The target was a plasmid stabilization protein from Sulfuricurvum.

Target sequence: MPHNIVYLEHAYTDLEIILDHIAEDSPSRAVEYLEFLKNGISKLSDFPHLGVMCKRKHIRRECRVLIIENYLVFYKIDEIVPTVIIGRVLHRSINYKTKKLF

Starting nanobody (VHH), numbered sequentially along the chain: EVQLVESGGGVVQPGGSLRLSCAASGFTIGDYIMYWYRQAAGIERELIASILTSGIIRYVDSVKGRFTISRDNSENTMYLQMNSLRAEDTGLYYCAALRIDLTSDRLPSHYWGQGTLVTVSS

The predicted pose of the binder on its target:
């Protein structure tokens, strides 16, 4: 059964910041990249375990990380109400170990 | 119908000030990322300022400290206050809007205004 995908407010803000950087030439390029990210994240609906576990990134939380190009998508899975909860979308160069993920 | 209409451009001497307006109709500006771009003759359009739905504001270095972006949700209008204007600020100023919709398969929409001309000359 496919999982619903839910974006937390921090993840929405993360995406806006990413798009703002890409939009330096035009908003149309930012739209294209957002679609690319959404398509990659949408795979979690059918394959919620696709990302690696956060403990492999030395993060002491029950979460997973999906890697899309240079971006890390931090998420967790609710199997009872089948839902993938997207907490953050961060560039790999950001020190994410100091940030609140959920 | 969705429209963005810029106004407030004109001719001003160096060191002067102008306030640009971007009036939106057909949508609520608070739900959109709003942008100001400018284009000088013979140069590619450049982003100069943005305001995210969260209220986060960004400026490029060349305008930081001189320009202020803001929005007024009651008037459904975004503004650009331009102070200490210089000759290199001359150009056509556009507003743009982008909405992220994470809950649908539709591509996000983006809109452009027609532009308002700013000329800084003695």
């Amino acid at each position: 059964m496919p999982h619903n995908i839910v974006y937390l407010e921090h993840a929405y803000t993360d995406l806006e910041i990413i798009l703002d950087h890409i939009a330096e030439d035009s908003p149309s390029r930012a739209v294209e990249y957002l679609e690319f990210l959404k398509n990659g994240i949408s795979k979690l609906s059918d394959f919620p375990h696709l990302g690696v576990m956060c403990k492999r990134k030395h993060i002491r939380r029950e979460c997973r990380v999906l890697i899309i190009e240079n971006y890390l998508v931090f998420y967790k899975i609710d199997e009872i109400v089948p839902t993938v909860i997207i907490g953050r979308v961060l560039h790999r160069s950001i020190n994410y170990k100091t940030k609140k993920l959920f | 119908e969705v429209q963005l209409v810029e106004s407030g451009g004109g001719v001003v001497q160096p060191g002067g000030s102008l306030r640009l307006s971007c009036a939106a109709s057909g949508f609520t500006i608070g739900d959109y990322i709003m942008y100001w771009y400018r284009q000088a003759a013979g140069i590619e359009r450049e982003l100069i300022a943005s305001i995210l739905t969260s209220g986060i504001i960004r400026y490029v270095d060349s305008v930081k400290g001189r320009f202020t972006i803001s929005r007024d949700n009651s008037e459904n209008t975004m503004y650009l206050q331009m102070n200490s204007l210089r000759a290199e600020d001359t150009g056509l100023y556009y507003c743009a809007a982008l909405r992220i919709d994470l809950t649908s398969d539709r591509l996000p929409s983006h809109y452009w205004g027609q532009g308002t001309l700013v000329t800084v000359s003695s």

All structures and binding effects were predicted computationally, and none was measured.

The first variant, D105→Y in the binder's CDR3, ranked about the same as the starting design, which remained the template. The aspartate had no stable contact with the target, and the tyrosine only grazed target E35. Binder Y35 gained packing against target D20, without evident benefit.

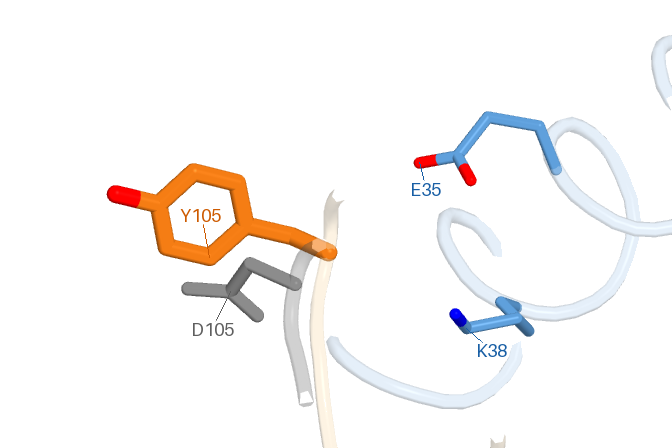
D105→Y near target E35 and K38, with the old side chain in gray, the new one in orange and target residues in blue. Dashes in these pictures mark polar contacts in a single prediction; the discussion ignores those that don't recur across predictions.

L98→I, also in CDR3, was expected to leave affinity about unchanged and was not kept. Leucine lightly touched target A30 and V31, and isoleucine brushed L19, P27 and V31, while binder H110 lost its packing on target P27 and S28. Either aliphatic side chain seemed adequate for such a loose contact.

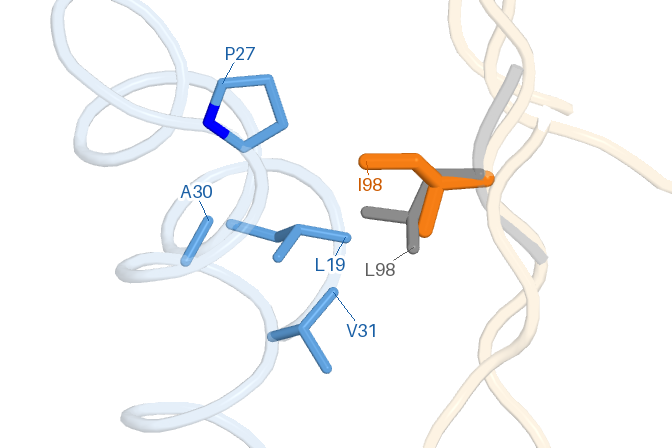
L98→I with target L19, P27, A30 and V31.

The CDR1 mutation Y35→F ranked better and became the template. Both rings lay against target A23, but new contacts appeared elsewhere. Binder R58 formed a hydrogen bond to the backbone of target D20 and packed against E24, and binder L98 met target L19. Removing the hydroxyl may have spared the cost of burying a polar group and let neighboring residues settle closer.

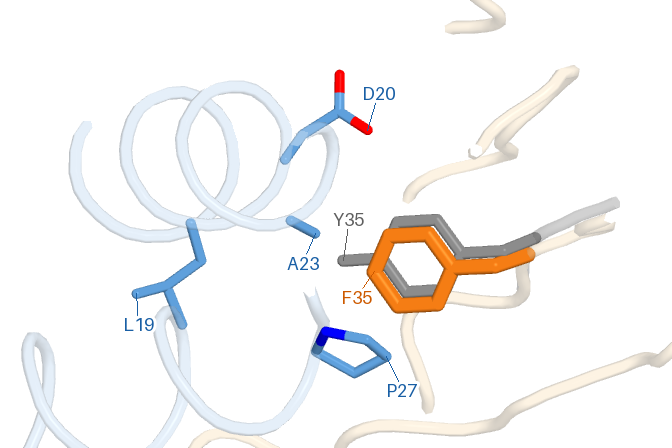
Y35→F with target L19, D20, A23 and P27.

R58→G/L107→Y, in CDR2 and CDR3 respectively, was expected to reduce affinity and was set aside. The arginine had formed salt bridges with target D20 and E24, besides its hydrogen bond to the D20 backbone, and the leucine had rested against target E35. Neither replacement held a lasting contact. Losing a positive charge beside acidic residues was a plausible cause, although the mutations were not tested separately.

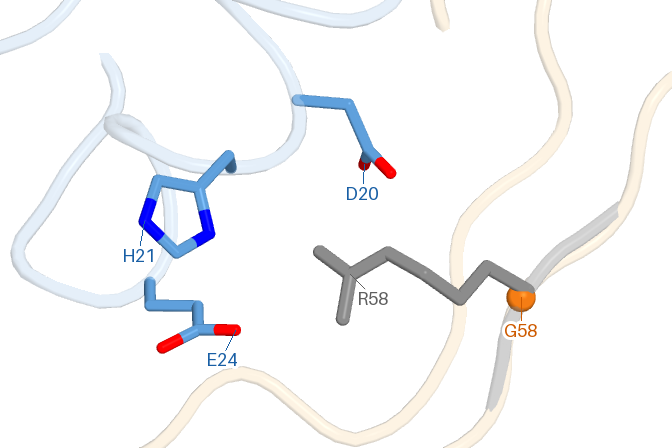
R58→G with target D20, H21 and E24.

With R106→H in CDR3, the ranking hardly moved and the template was retained. Arginine and histidine each made only glancing contact with target E35 and K38, so there was apparently little side-chain interaction to lose.

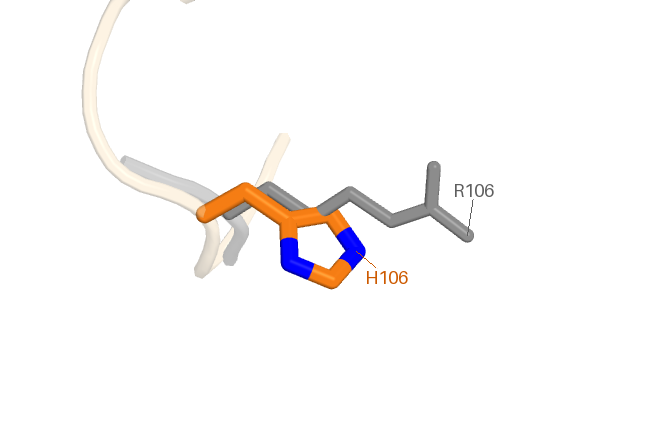
R106→H, with no target residue close enough to be drawn.

I33→M/I100→V, pairing CDR1 with CDR3, was expected to enhance affinity, and both mutations entered the template. At position 33, isoleucine had packed only against target E16, whereas methionine also reached L19 and D20. At position 100, the smaller valine kept target Y12, E16 and L34 but gave up L15 and L19. The flexible, unbranched methionine may have followed the target helix more closely, taking over L19 as valine withdrew, but neither mutation could be credited alone.

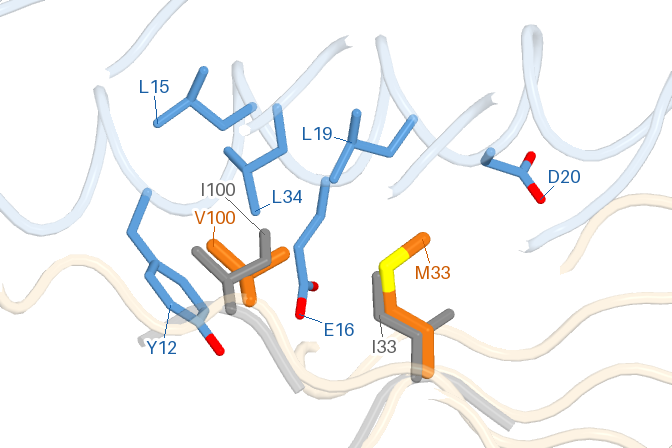
I33→M/I100→V with target Y12, L15, E16, L19, D20 and L34.

The CDR3 variant L107→R ranked level with the template and was not adopted. Leucine scarcely reached target E35 in this template, while arginine packed against it and formed a salt bridge. An exposed ion pair often barely repays the cost of displacing water and ordering a long side chain, which may have been the case here.

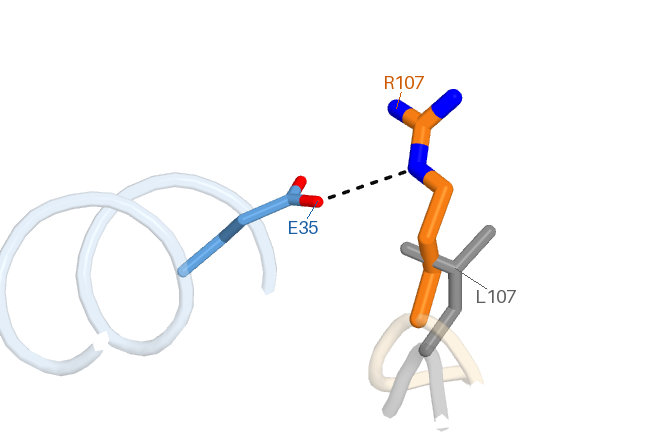
L107→R with target E35.

Combining the CDR3 mutations P108→I/H110→S gave a variant that ranked worse, and it was dropped. Proline had lain against target V31, L34 and E35, and isoleucine kept only V31 and L34. Histidine had covered target P27, S28 and V31, whereas the short serine made no persistent contact. Lost packing, loss of proline's restraint on the loop, or both could have been responsible.

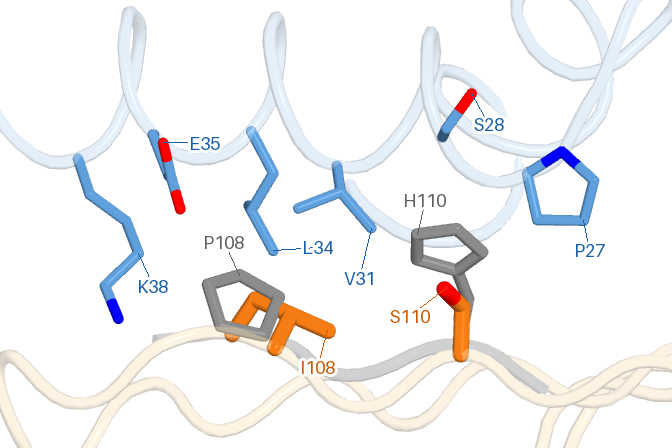
P108→I/H110→S with target P27, S28, V31, L34, E35 and K38.

H110→M ranked better and was carried forward. Methionine retained the contacts with target P27 and V31 but not the polar S28. Elsewhere, binder L98 lost target L19 and binder V100 lost target L34, so the gain did not reflect a broader set of contacts. More likely, a nonpolar side chain suited the proline and valine surface better than the polar imidazole did.

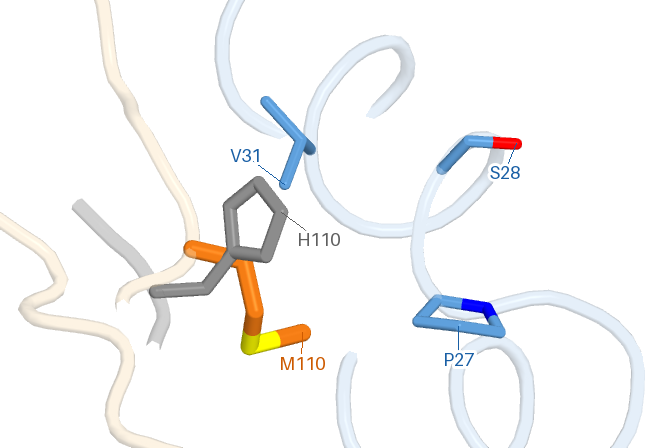
H110→M with target P27, S28 and V31.

M33→Y/S104→E, in CDR1 and CDR3, was expected to reduce affinity greatly and was rejected. Tyrosine preserved the packing against target E16, L19 and D20 and added hydrogen bonds to the E16 and D20 backbones and the D20 side chain. Position 104 kept its backbone hydrogen bond to target K38. However, binder L52 lost its packing on target I17 and D20. The rigid ring may have crowded this CDR2 neighbor at a cost the new bonds could not repay, though an effect of the glutamate was not excluded.

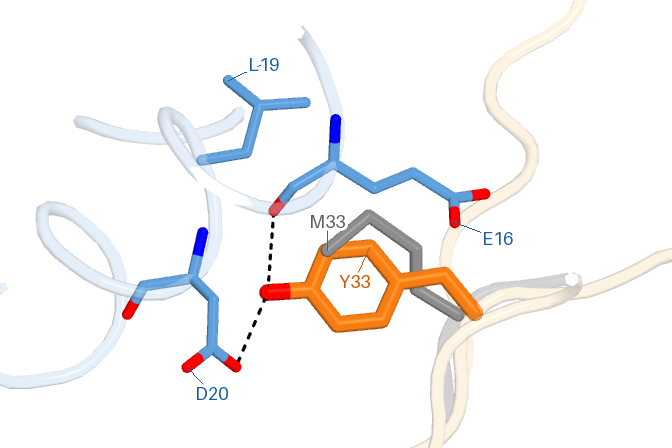
M33→Y with target E16, L19 and D20.

The variant M33→R/M110→W ranked far worse, so both methionines stayed. They had contacted target E16, L19 and D20 from position 33, and P27 and V31 from position 110. The variant could not be placed reliably on the target, leaving no new contacts to explain the result or to distinguish the effect of arginine's charge from that of tryptophan's bulk.

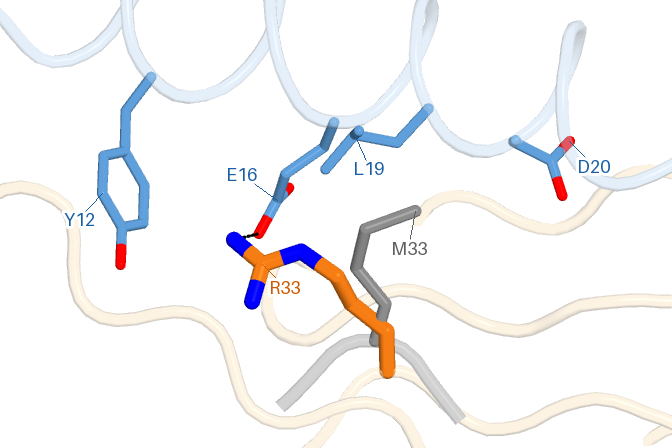
M33→R with target Y12, E16, L19 and D20.

Reduced affinity was predicted for L102→K in CDR3, and the template was unchanged. Leucine had nestled among target Y7, Y12, L15 and K38. Lysine kept only Y12 of these and formed a salt bridge with target E9, while binder V100 picked up target L15 and L34. These additions apparently did not compensate for vacating a largely hydrophobic patch.

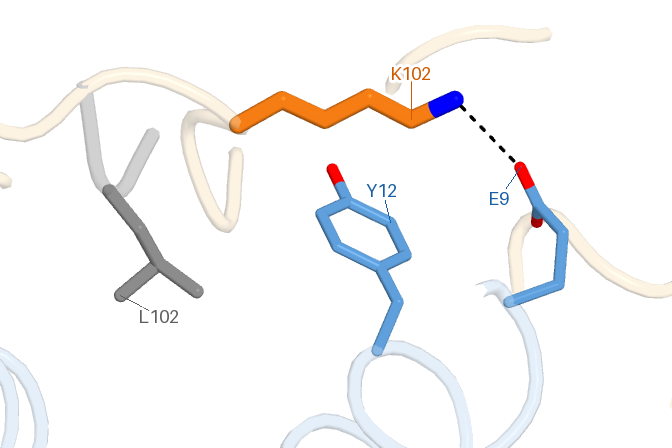
L102→K with target E9 and Y12, the old binder superimposed on the new pose.

R58→H/V100→F, in CDR2 and CDR3, ranked far worse and was discarded. The binder shifted on the target. Arginine's salt bridges to target D20 and E24 gave way to histidine packing against A23 and P27, and position 100 moved from target Y12 and E16 to L15. Binder F35 exchanged target A23 for V31, and framework Y37 lost its hold on target A23 and P27. Losing the charged anchor, adding a bulky ring, or both may have dislodged the original arrangement.

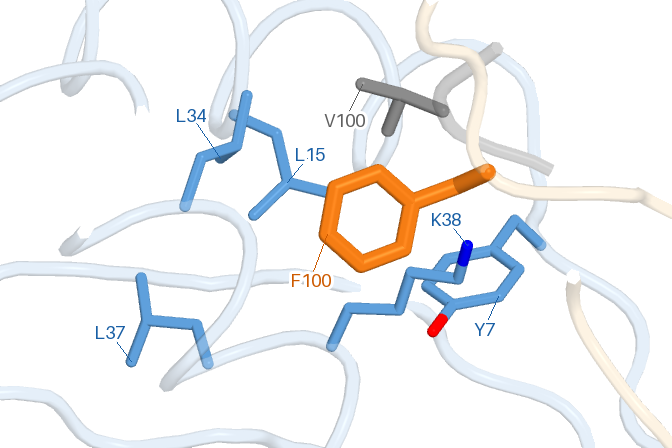
V100→F with target Y7, L15, L34, L37 and K38, the old binder superimposed on the new pose.

The CDR1 reversion F35→Y was expected to reduce affinity, so phenylalanine remained. Either ring again contacted target A23, while binder V100 gained target L15 and binder M110 lost target V31. Phenylalanine had now been preferred in different templates, supporting the inference that a hydroxyl was poorly accommodated here.

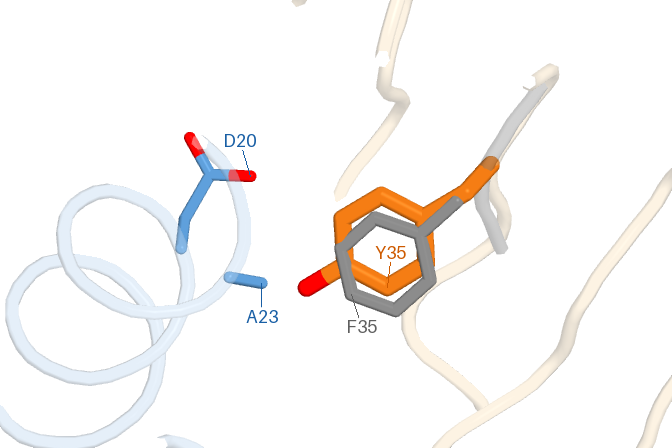
F35→Y with target D20 and A23.

R106→M/S109→Y in CDR3 made no appreciable difference to the ranking and was not retained. In this template, position 106 bonded to target K38 through a backbone hydrogen bond, which methionine preserved. Serine and tyrosine at 109 both merely skimmed target V31. Neither side chain appeared to contribute much to the interface.

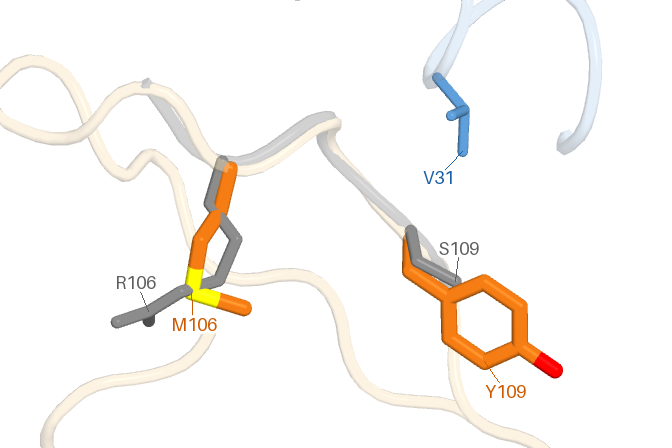
R106→M/S109→Y with target V31.

A large reduction in affinity was predicted for the adjacent CDR3 mutations L98→I/R99→V, which were left out. Packing at position 98 moved from target L34 to V31, and the faint contact of binder R99 with target L34 disappeared. These small changes did not explain so large an effect. The earlier tolerance of L98→I pointed toward R99→V or the combination, perhaps acting through loop shape, but that comparison involved a different template.

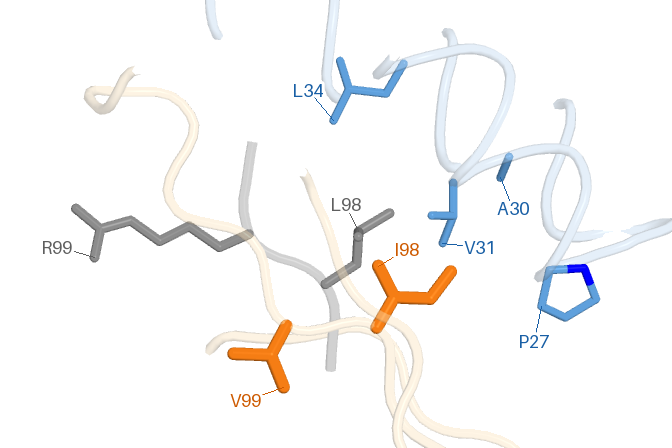
L98→I/R99→V with target P27, A30, V31 and L34.

V100→K/L107→H, also in CDR3, ranked worse and did not replace the template. Lysine kept valine's contacts with target Y12 and E16 and added a salt bridge to E16. Histidine kept leucine's packing on target E35 and added a hydrogen bond to it. The contacts alone did not account for the decline. One possibility was that partly burying a charge at position 100 cost more than the ion pair returned.

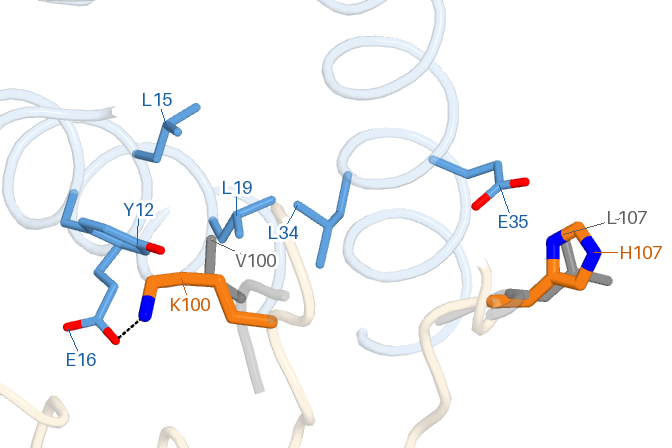
V100→K/L107→H with target Y12, L15, E16, L19, L34 and E35.

For L102→F, predicted affinity was about the same, and leucine was kept. The ring maintained contact with target Y7, L15 and K38 and traded Y12 for L34 and L37, while binder F35 gained target D20. Taken with the lysine variant, this suggested that hydrophobic character mattered more than exact shape at this CDR3 position.

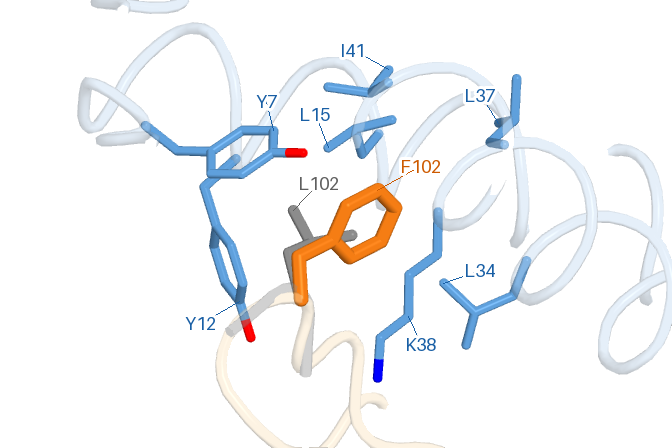
L102→F with target Y7, Y12, L15, L34, L37, K38 and I41.

The best design overall carried I33→M/Y35→F/I100→V/H110→M. It ranked far better than the starting nanobody, and its interface was predicted with confidence.

Final sequence: EVQLVESGGGVVQPGGSLRLSCAASGFTIGDYMMFWYRQAAGIERELIASILTSGIIRYVDSVKGRFTISRDNSENTMYLQMNSLRAEDTGLYYCAALRVDLTSDRLPSMYWGQGTLVTVSS

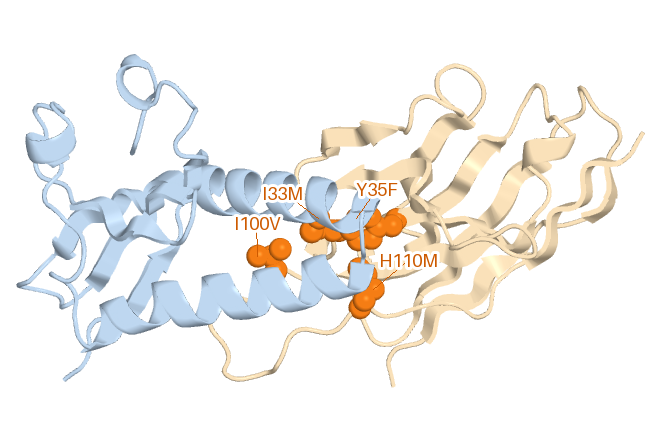
The final complex, with the target in pale blue, the binder in pale orange and side chains that differ from the start as orange spheres.

On this mostly helical site, the predictions favored polar partners for the target's acidic residues, flanked by nonpolar packing. In CDR2, R58 paired with target D20 and E24, S50 and T53 formed hydrogen bonds to target D20 and E16 respectively, and L52 packed alongside. Framework Y37, L47 and W112 covered target A23, E24 and P27, while backbone hydrogen bonds tied CDR3 to target K38. Of these CDR2 and framework residues, only R58 was varied.

The preferred binder side chains were phenylalanine at 35 against target A23, leucine or phenylalanine at 102 against target Y7 and L15, and methionine at 110 against target P27 and V31. A flexible methionine at 33 and a small valine at 100 were favored as a pair. Binder positions 105, 106 and 109 tolerated the changes tried, without benefit.

The predictions argued against a hydroxyl on the ring at 35 and against lysine at 102. Less directly, because the evidence came from paired mutations, they favored keeping binder R58, R99 and P108 and avoiding large rings or positive charges at 33 and 100, as well as serine or tryptophan at 110. No variant that introduced a salt bridge at a mutated position ranked better, whereas every improvement came from modest changes to nonpolar side chains at existing contacts.